Scientist: The target is the head-to-tail stopper protein: MTFPAPHVVGHHVFTGVGEDELGNDVETWAEPVDVNVIAWYASMLESLAGHTSRVESDIDLLIPPDSAISIHDKIILPGFEKPFRVMAIEDCCHGFHQWQPGNVAKLKQVTG

The starting design is a 73-residue minibinder: SGEKMAAMIAEMERLIEIMKGFGDLAREMREELQKALDEVKAMSPEEQERLAYSLKKNLLFNIAMVEWLASQQ

In silico complex, binder last:
Amino acid sequence: MTFPAPHVVGHHVFTGVGEDELGNDVETWAEPVDVNVIAWYASMLESLAGHTSRVESDIDLLIPPDSAISIHDKIILPGFEKPFRVMAIEDCCHGFHQWQPGNVAKLKQVTG
Amino acid sequence: SGEKMAAMIAEMERLIEIMKGFGDLAREMREELQKALDEVKAMSPEEQERLAYSLKKNLLFNIAMVEWLASQQ
């Protein structure tokens, strides 16, 4: 059973390192394309935390298992003016049971 | 803590009841969630705390599926 991905978001693929006008190395991203995702929610890890691990994440983005969304990519969510950066991809669903619905992309909003 | 785990258990139970209403469309997911619920209830509080993160993430996908199924009615 394919898990439905009814929501469209913008996806900037990270393309590596380019140069600015001064020859300094800078990170670069491709132009955004639309991709389908399952859903997104405010990151719940901080609300569960009694743990010392710090999670720099504002949004948990639920993506299909075959999604090309990867660490360092940028995501444009409807309703947000600024893009998000993918800080991590978590495989949250593999327990050998009935299905693997996808992964969680941990998103942090870009400042500035 | 025990309040957060109790809330998670209640949410799992609520989702299972909702899934019963979708019949075979949700049967496999419902059965897996029921197994997880039974296992969580059998765990010590220390084991529950250790697994709470994984269970919470799995629960997000169960919530998203239920919302999708409801939107199809």

Where do they meet?

Colleague: Mostly along binder helix 3. Its F61 sits among target residues including I38, L62, W99 and V104, while A64, M65 and W68 cover the target's F3, P4 and P6. Binder Y53 and E67 hydrogen-bond to target E90 and Y41. Helix 1 reaches target S47 and L48, and helix 2 touches target W99. All structures and binding effects here are computed predictions, not measurements.

Scientist: In the model, does L25I tighten or loosen the complex?

Colleague: Neither; predicted binding is about the same. Leucine and isoleucine at this helix 2 position both just graze target M1. The start remains the working design, on which each step is made.

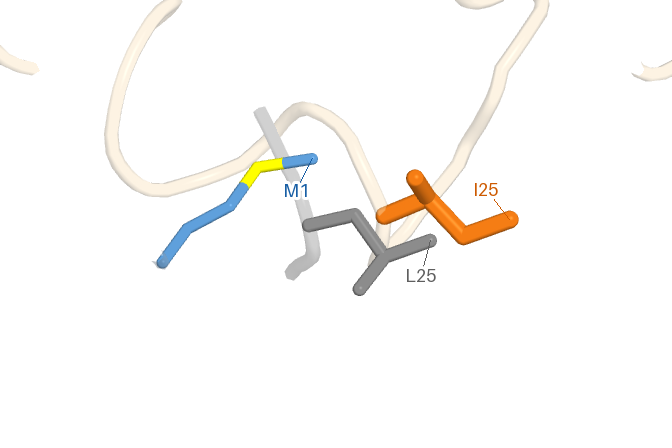
L25I beside target M1, with the old side chain gray, the new one orange and the target residue blue. These views use one predicted model apiece and draw its polar contacts as dashes; the discussion ignores those that don't recur across predictions.

Scientist: Should R30W with A64I go into affinity maturation?

Colleague: No; the pair is predicted to undermine binding. Binder R30, on helix 2, has no lasting target contact, while A64 rests against target F3. The variant cannot be placed reliably. Isoleucine may crowd a spot suited to alanine, but the two effects aren't separated.

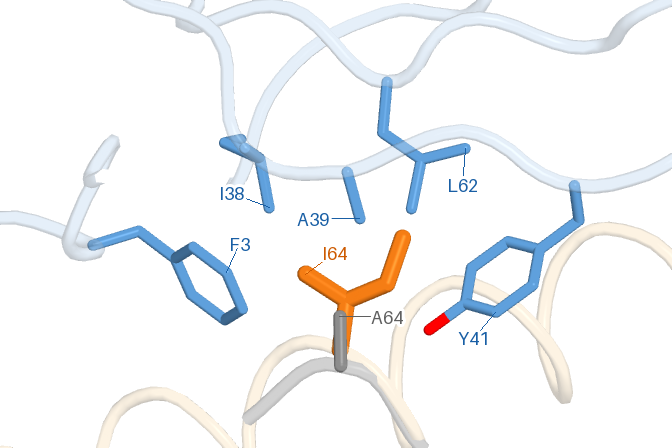
A64I overlaid on the earlier pose, with target F3, I38, A39, Y41 and L62.

Scientist: Does R30N with A64V tend to improve or spoil binding?

Colleague: It tends to spoil it in the model, again leaving the pose uncertain. Valine, like isoleucine, branches near the backbone and suits a helix less than alanine does. That fits a need for a small residue at 64, though losing R30 could matter in both pairs.

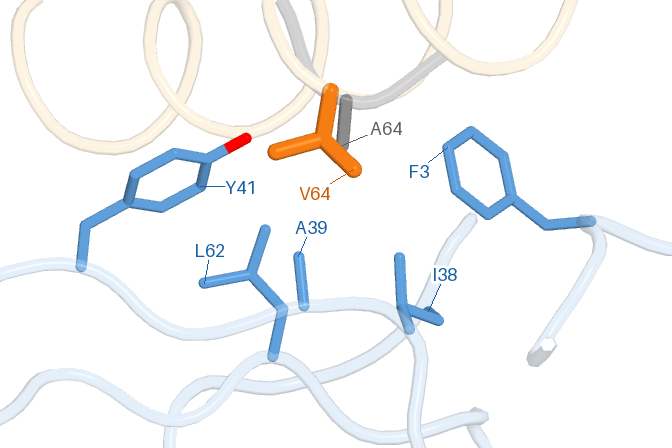
A64V overlaid on the earlier pose, with target F3, I38, A39, Y41 and L62.

Scientist: Is K4Y predicted to be the better binder?

Colleague: No, predicted comparable. The helix 1 lysine hydrogen-bonds to the backbone of target S47 and touches L48. Tyrosine instead lies against target A49 and H51, apparently an even trade, so K4 stays.

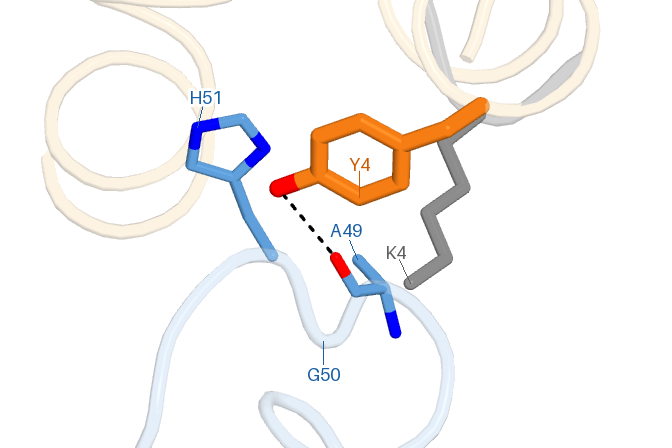
K4Y near target A49, G50 and H51, with the old binder overlaid on the new pose.

Scientist: Does L55I tighten or loosen the modelled complex?

Colleague: It tightens it in the model, and joins the working design. Leucine at this helix 3 position has no stable contact, whereas isoleucine meets target F96. Binder V40 also reaches that ring, and E39 gains a hydrogen bond to target H97. The different branching probably helps both helices settle against this loop.

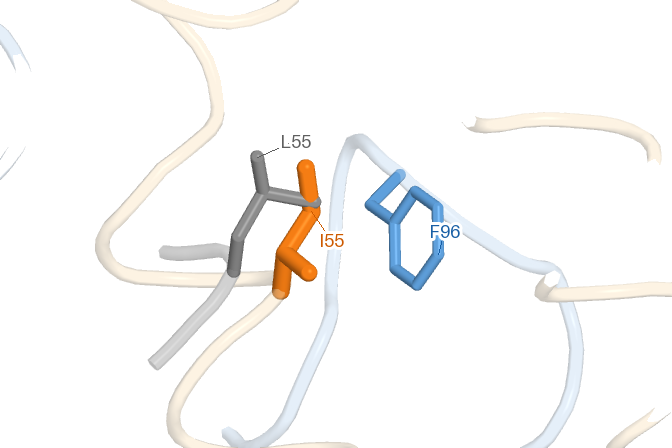
L55I beside target F96.

Scientist: Should F61L be carried forward?

Colleague: No; predicted binding falls sharply. The binder's phenylalanine fills a largely hydrophobic pocket whose lining includes target F3, I38, L62, C92, W99 and P101. With leucine, no dependable pose emerges. It is hydrophobic too, so the ring's size and shape seem to matter.

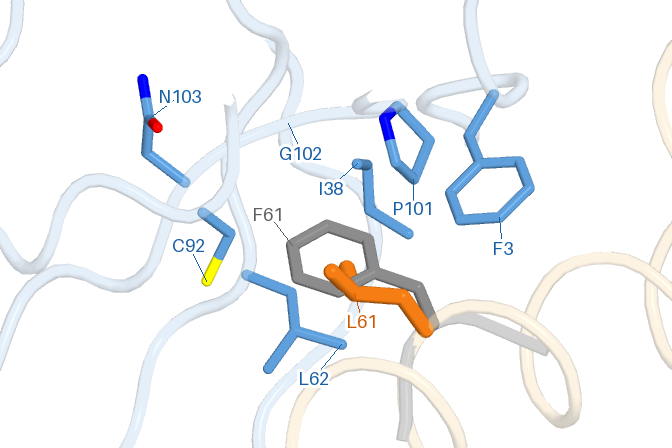
F61L among target F3, I38, L62, C92, P101, G102 and N103.

Scientist: Do A36T and L60R together improve or spoil binding?

Colleague: They are predicted to spoil it. On helix 2, A36 touches target F96 and H97; threonine keeps only F96. On helix 3, L60 brushes target Y41, D60 and L62; arginine instead forms a salt bridge with target E90. The pose shifts, helix 1 loses contact with target L48, and binder E67 nears the like-charged target D60. Those costs may outweigh the bridge, though neither substitution is isolated.

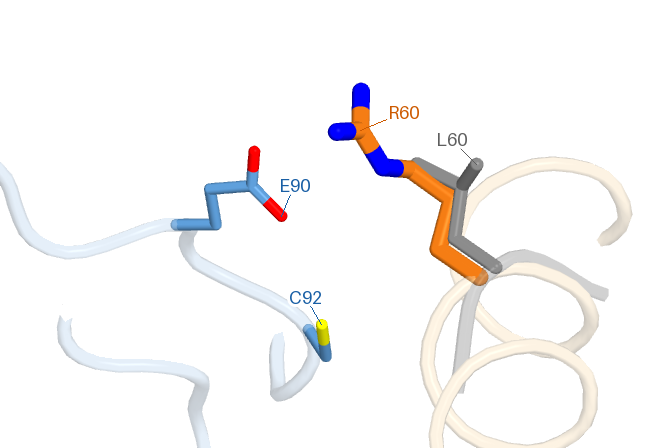
L60R near target E90 and C92, with the old binder overlaid on the new pose.

Scientist: Is W68L predicted to bind better?

Colleague: No, predicted far worse. Near the end of helix 3, tryptophan lies against target P4 and P6. Prolines pack well on aromatic faces, which leucine lacks, and the variant has no trustworthy placement.

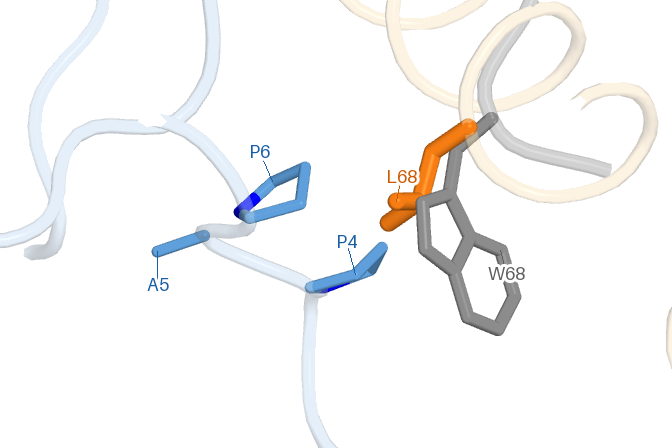
W68L overlaid on the earlier pose, with target P4, A5 and P6.

Scientist: And does W68I tighten or loosen the complex?

Colleague: It greatly loosens the modelled complex, also leaving the pose unresolved. Both aliphatic replacements presumably offer too little surface to cover the target's prolines.

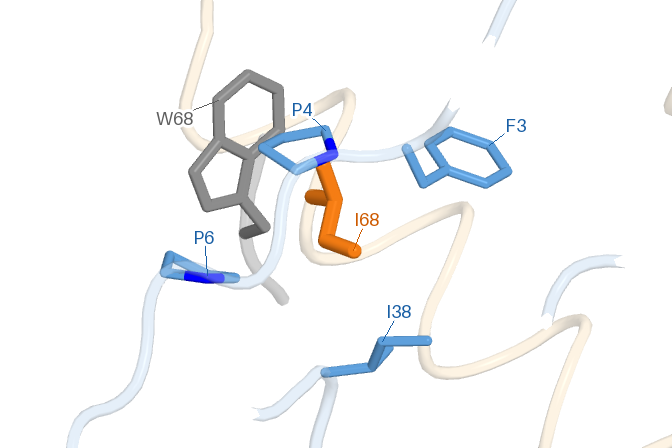
W68I with target F3, P4, P6 and I38.

Scientist: Should E32T go into the working design?

Colleague: No; it is expected to undermine binding. The helix 2 glutamate hydrogen-bonds to target H97 and rests on W99, whereas threonine touches target M1 instead. Contacts elsewhere with target L48 and F96 also go. Letting go of H97 and W99 is a plausible cause.

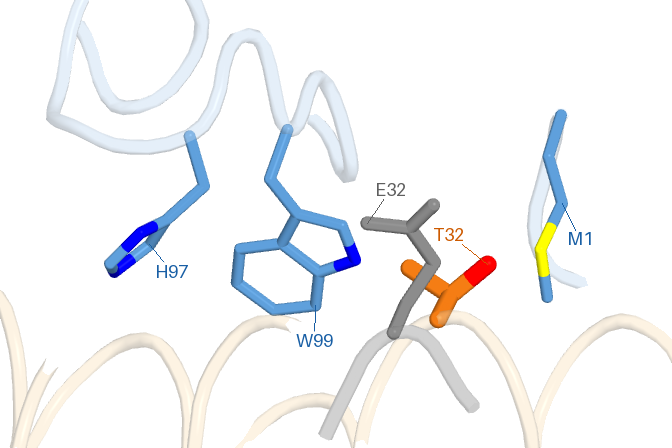
E32T with target M1, H97 and W99.

Scientist: Does A36I tend to help or harm?

Colleague: It tends to harm predicted binding. Isoleucine keeps alanine's contacts with target F96 and H97 and adds W99, but binder E32 and E39 lose their hydrogen bonds to H97. The added bulk seems to cost its neighbours more than it contributes.

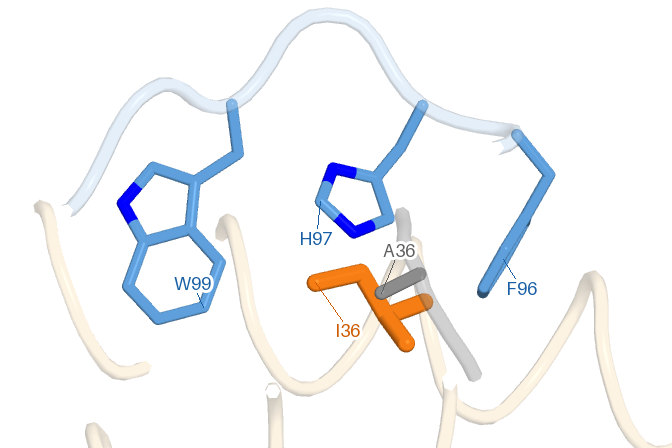
A36I with target F96, H97 and W99.

Scientist: Is V40F with M65T predicted to be better?

Colleague: No, predicted comparable, so neither is kept. On helix 2, phenylalanine only skims target F96, where valine packs, and hydrogen bonds to target H97 are lost. On helix 3, threonine retains methionine's contacts with target F3 and P4. The contacts don't explain why the losses cost so little.

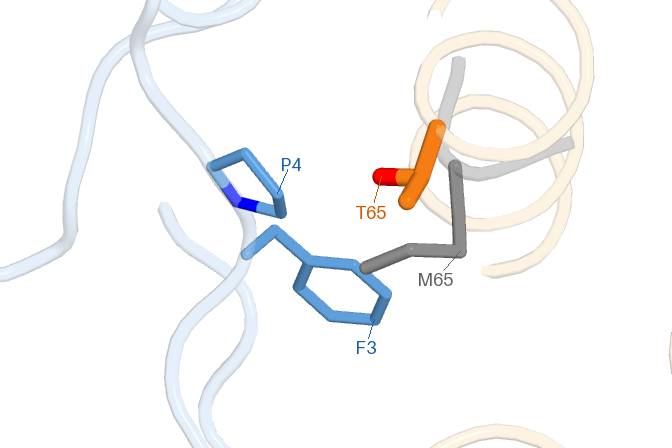
M65T beside target F3 and P4.

Scientist: Does E39Q tighten or loosen the complex?

Colleague: It loosens the modelled complex. The helix 2 glutamate packs and hydrogen-bonds with target H97; glutamine turns to target F96 and bonds to its backbone. Binder E32 and A36 lose H97 too, suggesting that the carboxylate helps hold the histidine in place.

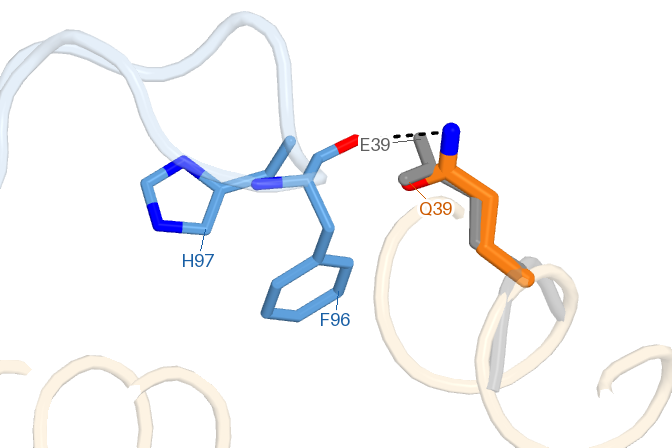
E39Q with target F96 and H97.

Scientist: Should K56A go into affinity maturation?

Colleague: Yes; it is predicted to boost binding and enters the working design. The helix 3 lysine touches target L48, while alanine meets both L48 and A49. Binder A52 and Y53 gain contacts with target A49 and L45, although some with target H97 lapse. The shorter side chain probably lets this target helix nestle closer.

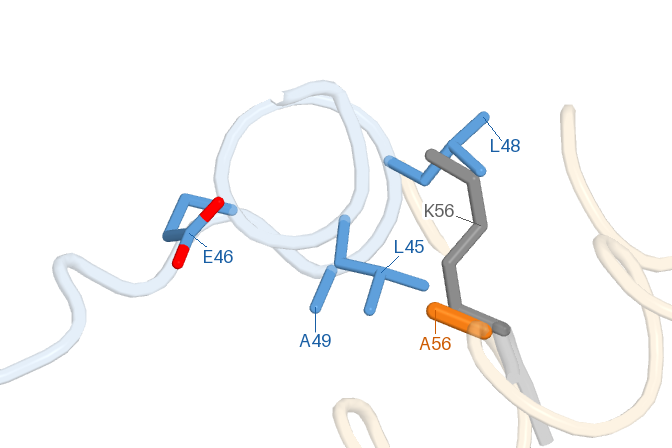
K56A with target L45, E46, L48 and A49.

Scientist: Does M29N tend to improve or spoil binding?

Colleague: It tends to improve it in the model, and is kept. Methionine on helix 2 touches target M1 and W99; asparagine keeps only M1. Meanwhile binder E32 and A36 regain target H97, with E32 bonding through both side chain and backbone. The benefit may be indirect, through how helix 2 sits on the loop.

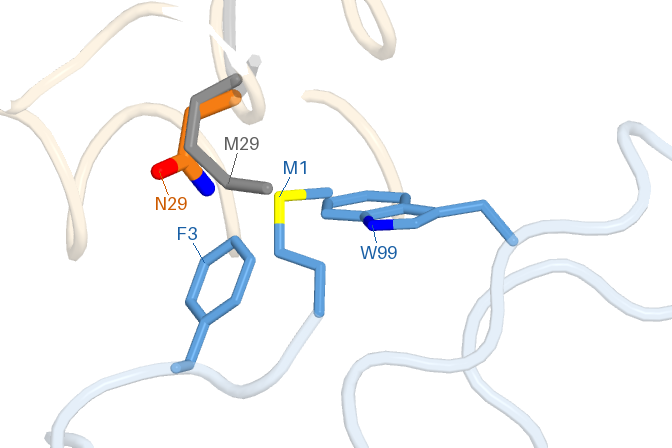
M29N with target M1, F3 and W99.

Scientist: Is L60M predicted to be the better binder?

Colleague: No, predicted comparable, so leucine stays. By this step it already lies against target Y41, M44, L45 and L62. Methionine adds target D60 and V104, but binder E32 loses its backbone hydrogen bond to target H97. Wider contact need not mean stronger predicted binding.

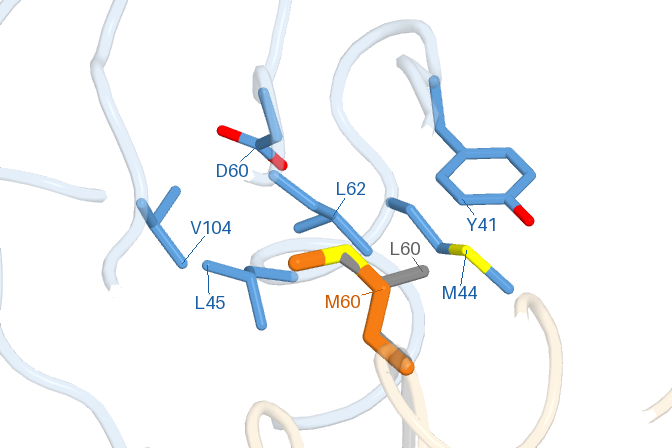
L60M among target Y41, M44, L45, D60, L62 and V104.

Scientist: Do A52S and Y53F tighten or loosen the complex?

Colleague: Together these helix 3 substitutions loosen it in the model. Serine trades alanine's packing against target A49 for a hydrogen bond to target H51. Phenylalanine keeps tyrosine's packing but loses its hydrogen bonds to target E46, E90 and K106. The missing hydroxyl is a plausible cause, though serine may contribute.

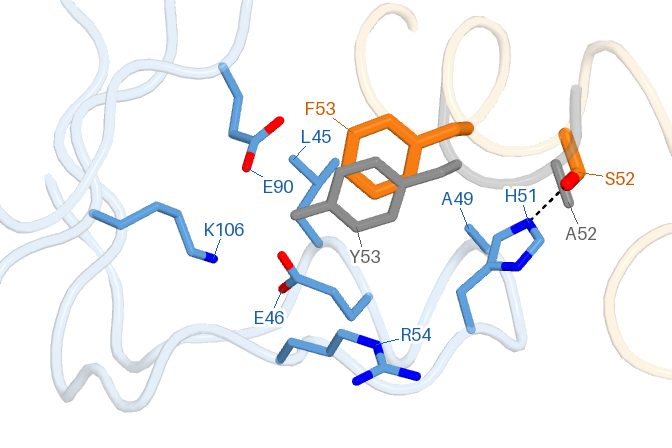
Y53F and A52S with target L45, E46, A49, H51, R54, E90 and K106.

Scientist: Should E32I with M65Y be carried forward?

Colleague: Yes; the pair boosts predicted binding and joins the working design. Isoleucine gives up glutamate's side-chain bond to target H97 and its contact with target M1, but keeps the backbone bond to H97 and the packing on W99, neither of which T32 shows. Tyrosine, like methionine, covers target F3 and P4, where an aromatic ring may fit well. Either substitution could supply the gain.

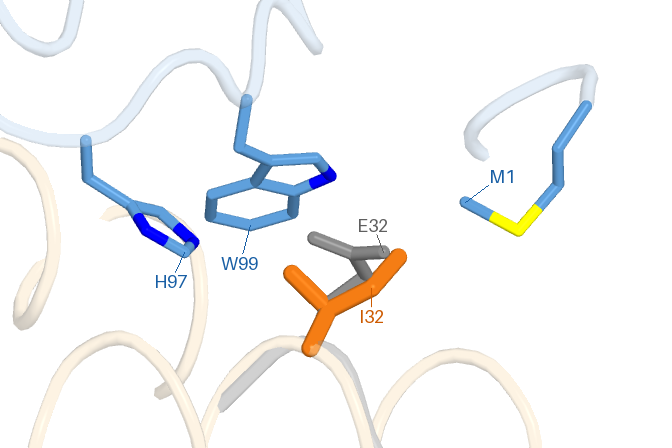
E32I with target M1, H97 and W99.

Scientist: Does A36N improve or spoil binding?

Colleague: Seemingly neither, in the model, so alanine stays. Alanine touches target H97; asparagine bonds to that residue's backbone and meets target F96. However, binder I32 and E39 lose hydrogen bonds to H97, and I32 leaves target W99. The changes appear to cancel.

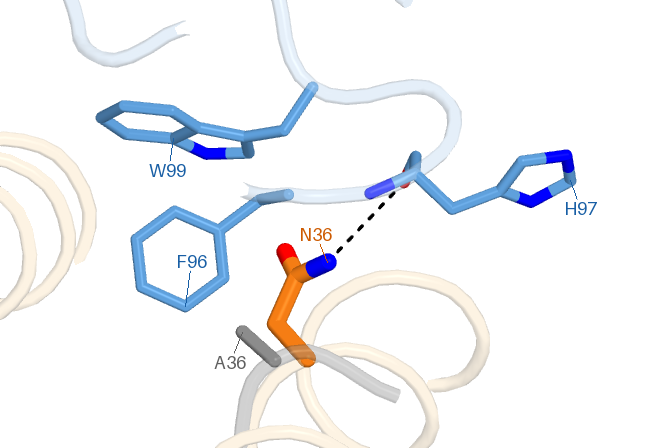
A36N with target F96, H97 and W99.

Scientist: Which design comes out best overall?

Colleague: The one carrying L55I, K56A, M29N, E32I and M65Y. Its interface is modelled with confidence, and it is predicted to bind far better than the start: SGEKMAAMIAEMERLIEIMKGFGDLARENREILQKALDEVKAMSPEEQERLAYSIAKNLLFNIAYVEWLASQQ

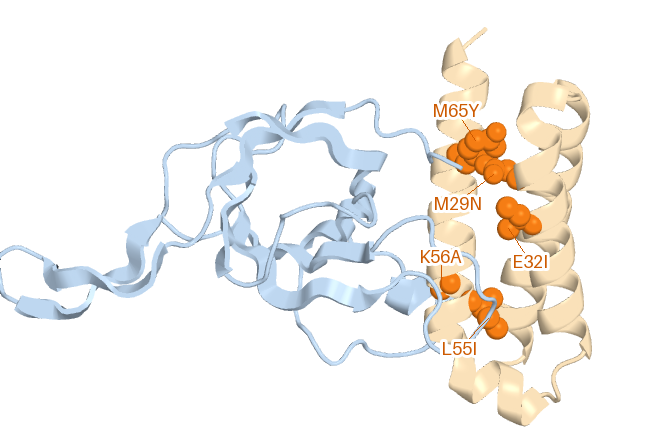
The final complex, with the target pale blue, the binder pale orange and side chains that differ from the start as orange spheres.

Scientist: What does this target want from a binder?

Colleague: The predictions favor large aromatic anchors on helix 3: F61 in the hydrophobic pocket and W68 over target P4 and P6. Around them, they favor I55 against target F96, a small A56 against target L48 and A49, and leucine or methionine at 60. Paired substitutions suggest, less firmly, keeping A64 small, Y53's hydroxyl for target E90 and K106, and Y65 together with I32.

On helix 2, they favor N29 and a hold on the target's F96 to W99 loop, with position 32 reaching target H97 and W99, glutamate at 39 bonding to H97, and alanine or asparagine at 36. They argue against aliphatic replacements for the anchors, isoleucine at 36, threonine at 32, glutamine at 39 and, tentatively, arginine at 60.